Target, a MalK-like OB fold domain-containing protein from Clostridia: MAGFIGSPQMNFFDGELEKKDGKYQLKVGEATVVLGGKAQELLAGKGVGERKVTVGIRPEHIAFAAAPGTDTVSSKVDVSEMMGSEVYLHVNAVGRDVVLRIPTTDLPAEHRAGIPYGTEINFAFRPELIHLFDPETEKNLMY

Starting design, a 75-residue minibinder: QNHLVFDPGSDEAMREFAREFARELGVDRLGDRYRRILEEYDREMERVRGDPERQRQVRVKYMKAFVRLKREAEQ

Predicted complex (target, then binder):
Amino acid sequence: MAGFIGSPQMNFFDGELEKKDGKYQLKVGEATVVLGGKAQELLAGKGVGERKVTVGIRPEHIAFAAAPGTDTVSSKVDVSEMMGSEVYLHVNAVGRDVVLRIPTTDLPAEHRAGIPYGTEINFAFRPELIHLFDPETEKNLMY
Amino acid sequence: QNHLVFDPGSDEAMREFAREFARELGVDRLGDRYRRILEEYDREMERVRGDPERQRQVRVKYMKAFVRLKREAEQ
């Protein structure tokens, strides 16, 4: 299940880890995401400061967003794979190829047969499912 | 505008996309890169003959290759 021809793998983004009012938050593109409670505990326990990070998230842990918000990223659709109960969206976002695995029922009705090439959509990260890595060593910053 | 929704489970969808792409930008502007992408696509599809899941993955790969070429040609 690994590699380009296999099933979708984890998406990676460049990001910046910040601290605001004692809480860690993540900047990825235009999105600001307050990290989940476990990430807060693990990063604080290791004394991780503000820094550049590589952000990882699996396609199924990204949510479709009906409208832009403070925690959303904008993207343009390249390819829609119609998988029945799910749609795999291949998008360009934050200068990267990104794969989203979205339940068909989470899409607006007009998009449930697929989303046309060039359509702009927004997505959000599930904060509890974000992975953070050192961009140079690729080591996990929380575990 | 561009209303195409690609179903990578179909060779016809792949070739329709490639034909529309060639018409939009003209073969001369695309040069050898368009032809090379199609030749690689054909070779890879032959290698995965009889494997529908891998064929679909190959179609996604090459649809994305054309999308990238289109972006480069438009810049």

The target site comprises strand residues D78 to M82, Y88, H90, N92 and D97, with loop residues M83 and A113 to Y117. The binder meets it with an N-terminal loop and helix 3, whose R56, K64 and R71 form salt bridges with target E81, D97 and D78, respectively.

All structures and binding effects here are computed, so however reasonable they look, they remain unmeasured predictions. Each round makes replacements in the template, the best design so far.

## Round 1: V5R and V67A

Binder V5 rests against target G114 and P116, and V67 against target D78 and Y117. The variant ranks about the same, so the template stays. R5 reaches target A113 and G114, while A67 keeps only D78. New contacts elsewhere, including binder F17 with target Y117, may offset the losses.

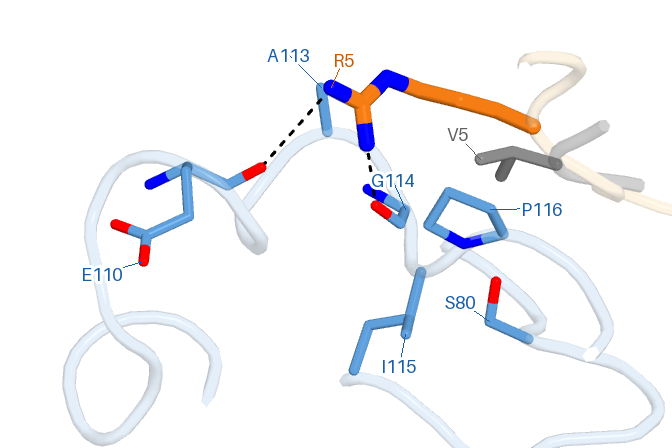
V5R near target A113, G114 and P116, with the old side chain gray, the new one orange and target residues blue. Throughout, dashed lines are the polar contacts of just the one model drawn; some don't hold up in repeat predictions, and the text doesn't count them.

## Round 2: Q57E and V60M

In helix 3, Q57 touches target G6, and V60 lies against target E81 and H90. This pair ranks worse, and no reliable pose emerges. Methionine may be too long for valine's place, or the added negative charge may be unwelcome.

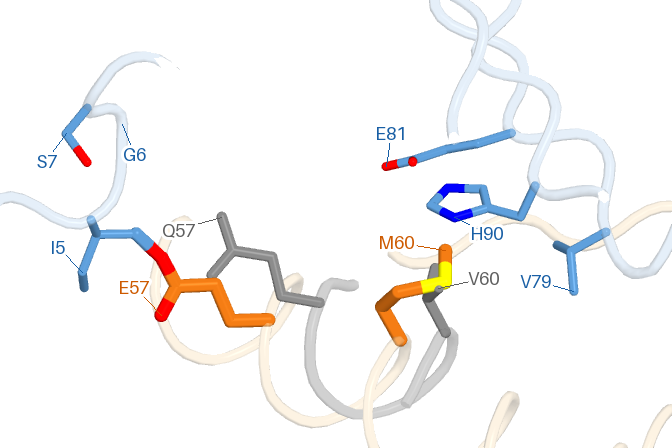
V60M and Q57E with target G6, E81 and H90.

## Round 3: V60Y and R71E

Binder V60 contacts target E81 and H90, while R71 pairs with target D78. The result ranks far worse, with no dependable placement. Glutamate would set like charges together at D78, and tyrosine may crowd H90; either could be responsible.

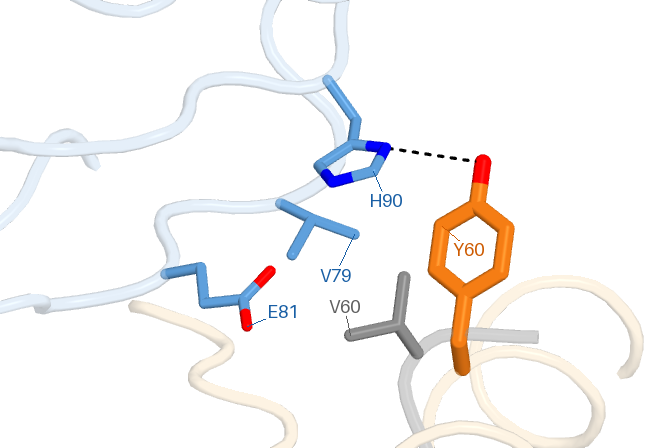
V60Y beside target V79, E81 and H90.

## Round 4: K61R and M63L

Binder K61 has no lasting target contact, and M63 sits on target V79. The design ranks better and becomes the template. L63 keeps V79, and R61 still has no steady partner. The pose shifts: binder H3 hydrogen-bonds to the target A113 backbone, while L4 trades its backbone bond with target Y117 for contact with V79. Branched leucine may fit V79 more snugly, though the two replacements share the credit.

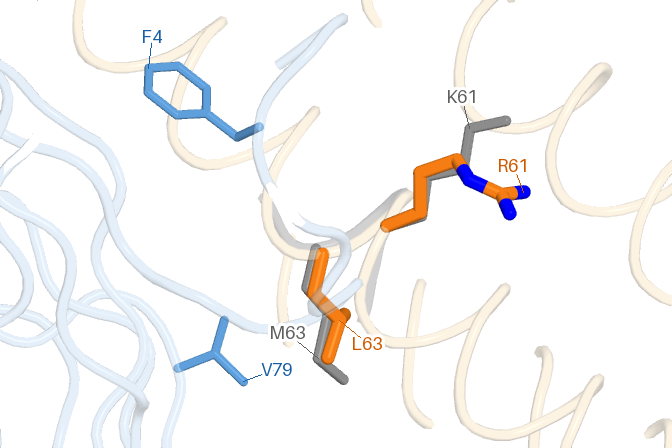
M63L and K61R with target F4 and V79.

## Round 5: F21N and L63Q

F21, in helix 1, grazes target D78 and V79, and L63 covers V79. Making both polar ranks worse. Q63 still reaches V79, but N21 has no steady partner, and a shifted pose undoes the new H3 and L4 contacts. An amide is probably a poorer neighbor for valine than a hydrocarbon is.

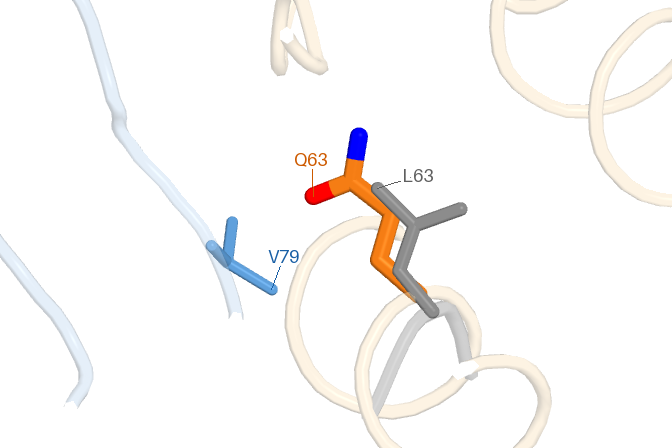
L63Q next to target V79.

## Round 6: A13D and Y62E

Neither A13, in helix 1, nor Y62, in helix 3, holds a steady target contact. The variant ranks far better and takes over as the template. Both new acids also lack steady partners, yet the pose shifts. Binder F6 gains a backbone hydrogen bond with target S80 and contact with E81, and V5 reaches target G114, as H3 and L4 give up their round 4 contacts. The effect appears indirect, and the contacts do not reveal its cause.

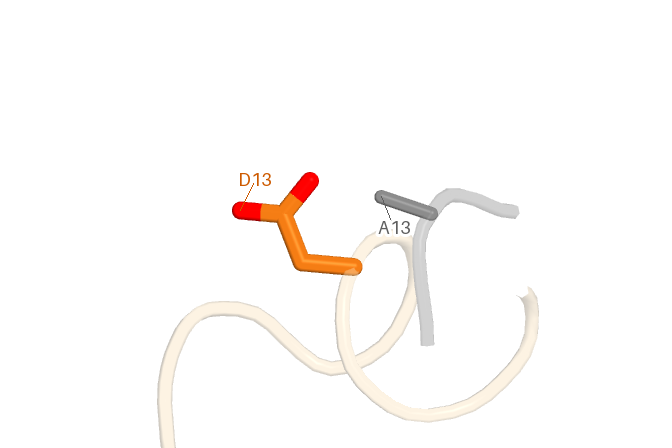
A13D, with no target residue near enough to draw.

## Round 7: V5L and L25F

Binder V5 now nestles among target S80, M82 and G114, and L25 touches target Y117. Enlarging both ranks far worse. L5 lies toward target G114, I115 and P116, F25 loses Y117, and binder F6 loses its backbone bond to target M82. Although arginine was tolerated in the starting pose, extra bulk at position 5 may disturb this loop arrangement.

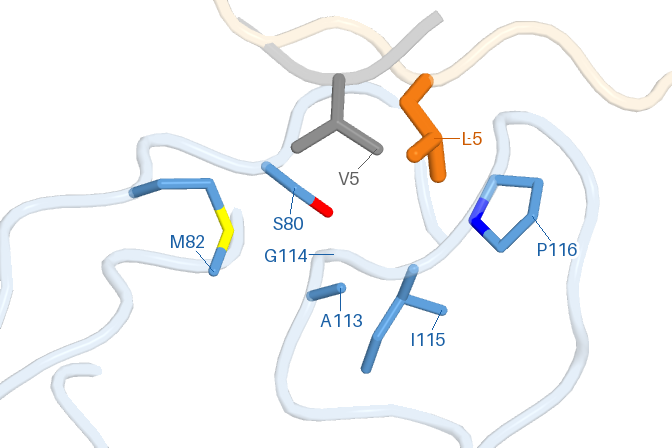
V5L among target S80, M82, G114, I115 and P116.

## Round 8: F6K and K64F

Binder F6 makes backbone hydrogen bonds with target S80 and M82. K64 hydrogen-bonds to target H90 and forms a salt bridge with D97. The variant ranks far worse, and its pose is uncertain. Phenylalanine can supply neither of lysine's polar interactions, a likely cost, though F6K may also unsettle the loop.

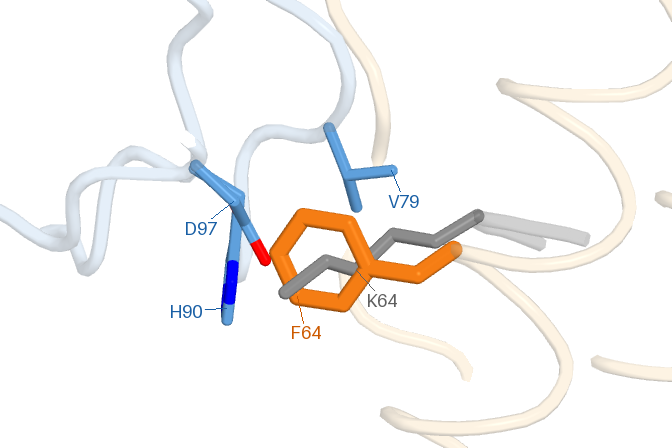
K64F, laid onto the template's pose, with target H90 and D97.

## Round 9: H3S and R71V

Binder H3 only brushes target P116, whereas R71 pairs with target D78 and leans on N92. Together the replacements rank far worse and leave no trustworthy pose. Valine lacks arginine's reach and charge, making the lost salt bridge the likelier cause.

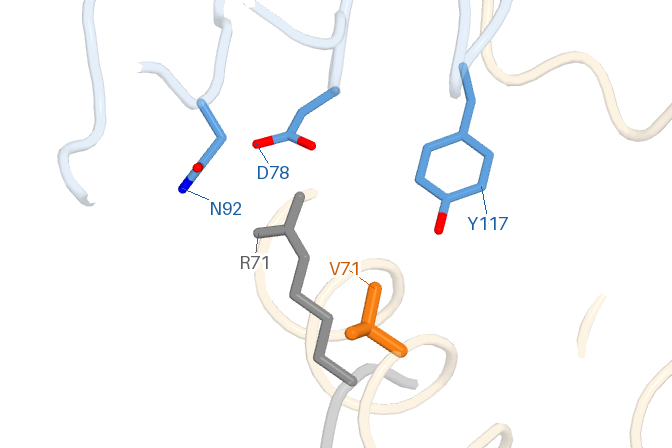
R71V near target D78, N92 and Y117.

## Round 10: H3W and R54W

Binder H3 and R54 make slight contact with target P116 and F4, respectively. With two tryptophans, the design ranks far worse. W3 settles on P116 and W54 finds no steady partner. The pose shifts, and binder F6 and D7 lose their links to target M82, which plausibly outweighs the gain at P116.

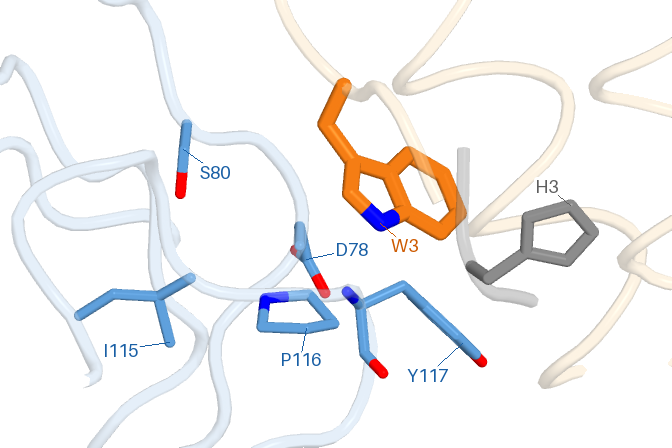
H3W near target P116, with the old binder laid onto the new pose.

## Round 11: V58T and V67R

Binder V58 has no steady target contact, while V67 fits against target D78 and Y117. The outcome ranks far worse, without a credible pose. Arginine might seem suited to D78, but space may matter more: the smaller alanine was tolerated in round 1. A contribution from V58T cannot be excluded.

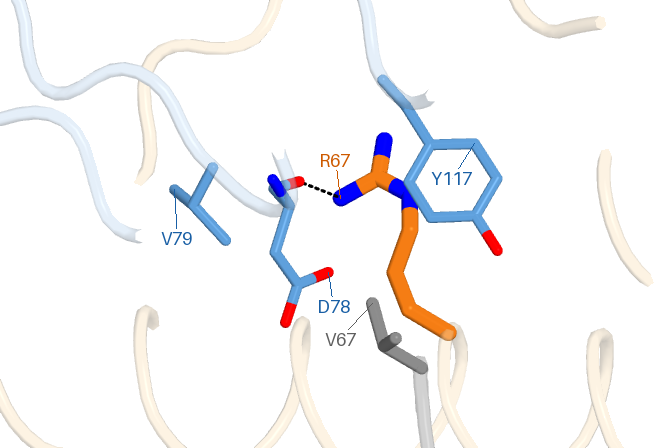
V67R beside target D78, V79 and Y117.

## Round 12: L4Y and Q57M

Binder L4 skims target P116, and Q57 hydrogen-bonds to the backbone of target G6. This combination ranks worse. Y4 only grazes target S80 and P116, M57 has no steady partner, and binder F6 loses target E81. The tyrosine apparently adds too little to repay the loss of glutamine's hydrogen bond.

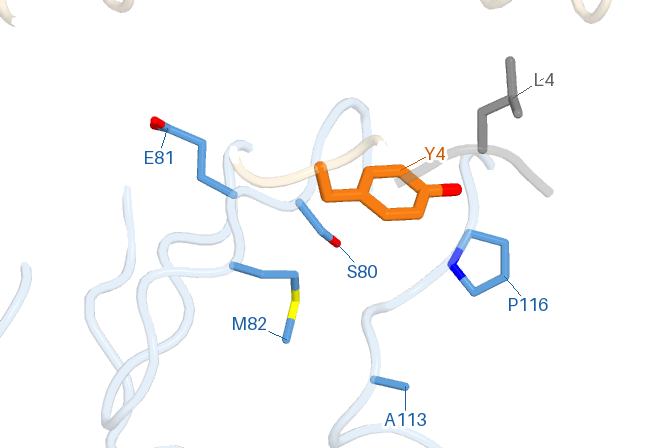
L4Y near target S80 and P116, with the old binder laid onto the new pose.

## Round 13: H3F and F21R

Binder H3 lies at the edge of target P116, and F21 now rests on target Y117. The pair ranks worse. F3 makes only glancing contacts, R21 fails to hold Y117, and binder F6 again loses target E81. Removing the aromatic partner of Y117 is a plausible cost.

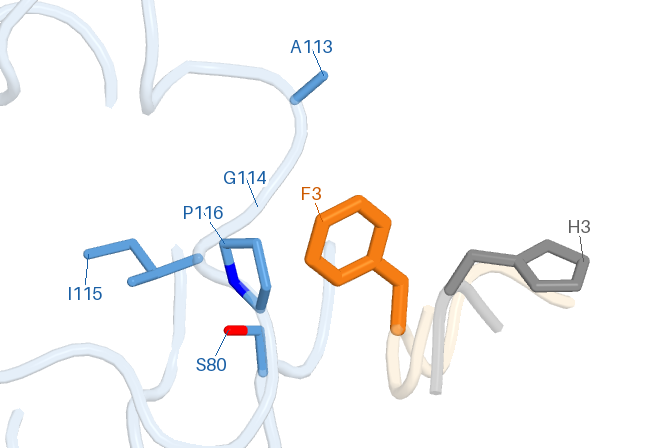
H3F near target S80 and P116, with the old binder laid onto the new pose.

## Round 14: V5F and R61K

Binder V5 touches target S80, M82 and G114; R61, reverting here to lysine, has no steady partner. The design ranks worse. In a shifted pose, F5 meets target V79 and Y117 and takes over the backbone bond to S80, while binder F6 loses both its backbone bonds. K61 gains nothing. The large ring seems to pull the loop out of register with the target strand.

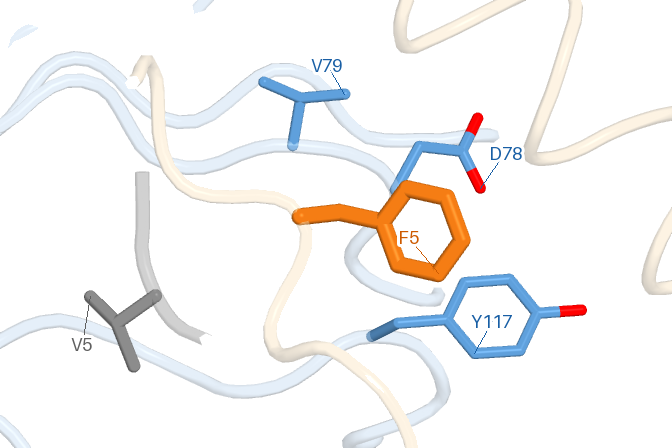
V5F with target V79 and Y117, the old binder laid onto the new pose.

## Round 15: D7P and V60L

Binder D7 lies against target M82, and V60 against target E81 and H90. The variant ranks far worse. P7 only brushes target M82 and M83, while L60 adds target V79. The pose shifts, breaking the backbone bond from binder F6 to target S80. Proline may distort the loop, and leucine, like the earlier enlargements of V60, may displace the helix.

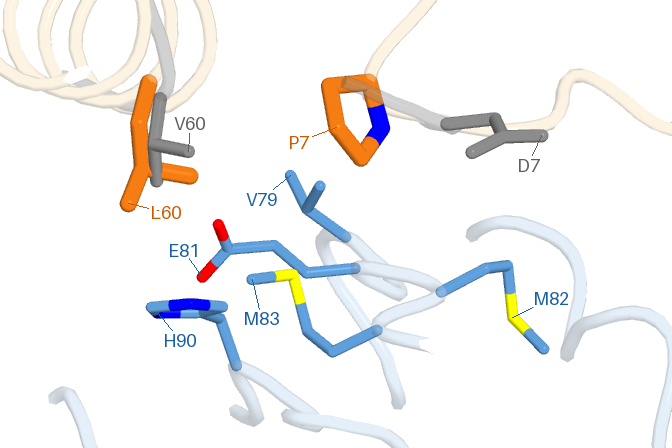
V60L and D7P with target V79, E81, M82, M83 and H90.

## Round 16: N2M and R71L

Binder N2 has a marginal contact with target P116, and R71 engages target D78 and N92. These replacements rank far worse, and the binder cannot be placed reliably. Every variant lacking R71 has fared this way, suggesting that its charge matters, although each carried a second replacement.

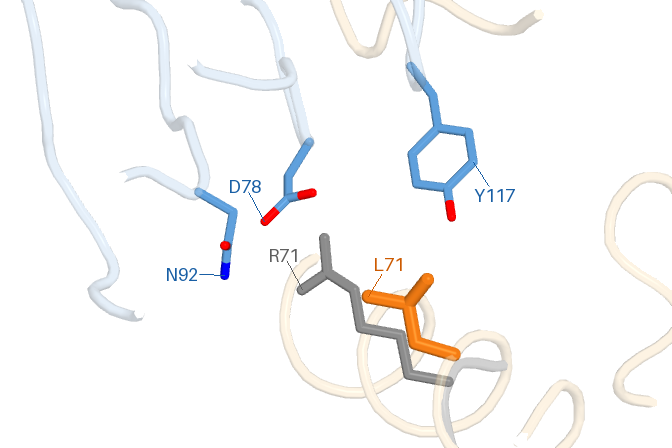
R71L, laid onto the template's pose, with target D78 and N92.

## Round 17: D7N and R29K

Binder D7 contacts target M82, while loop residue R29 has no lasting target contact. The variant ranks better and becomes the template. N7 keeps M82, K29 has no steady partner, and binder V5 gains target I115. A neutral amide may suit the nonpolar methionine better than a charged group, though R29K could contribute.

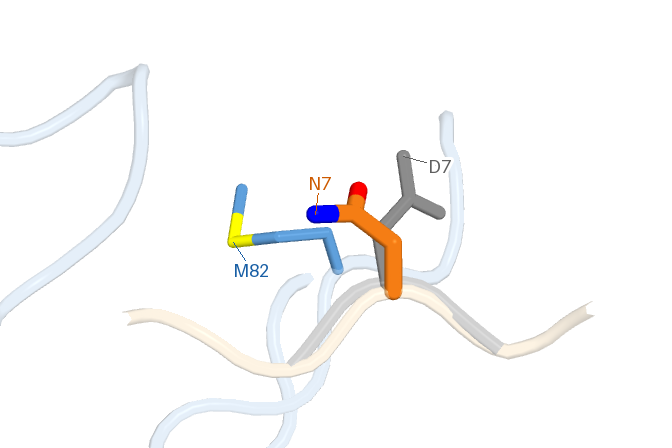
D7N beside target M82.

## What the target wants

The best design overall is that of round 17: QNHLVFNPGSDEDMREFAREFARELGVDKLGDRYRRILEEYDREMERVRGDPERQRQVRVRELKAFVRLKREAEQ

It carries D7N, A13D, R29K, K61R, Y62E and M63L, ranks far better than the start, and has a confidently predicted interface.

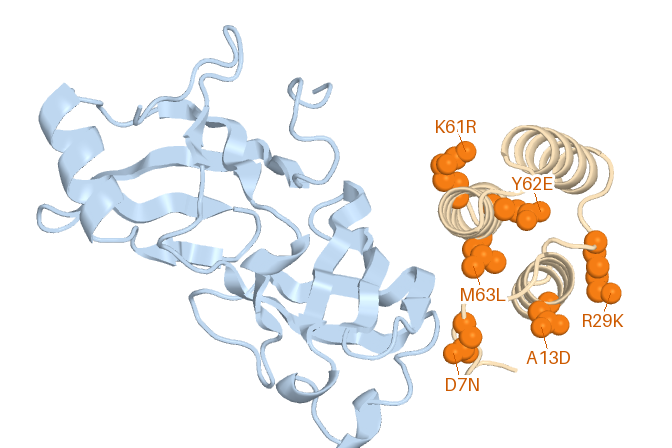
The final complex, target pale blue and binder pale orange, with side chains that differ from the start as orange spheres.

The predictions favor a binder loop that pairs with the target strand: compact V5 tucked against target S80, M82, G114 and I115, the F6 backbone bonded to S80 and M82, and neutral N7 beside M82. Along helix 3, they favor long, positive side chains at 56, 64 and 71, facing target E81, D97 and D78. Between these belong modest nonpolar residues: V60 at target H90, L63 at V79, and V67 at D78 and Y117. Binder F21 and L25 add hydrophobic cover for target Y117. Acids at 13 and 62 are favored as a pair, despite making no steady target contact.

Because replacements came in pairs, single-position preferences remain inferences. The predictions argue against removing the positive charges at 64 and 71, enlarging positions 5, 60 or 67, making 21 or 63 polar, placing proline at 7, and gaining peripheral contacts at the expense of the loop's backbone hydrogen bonds.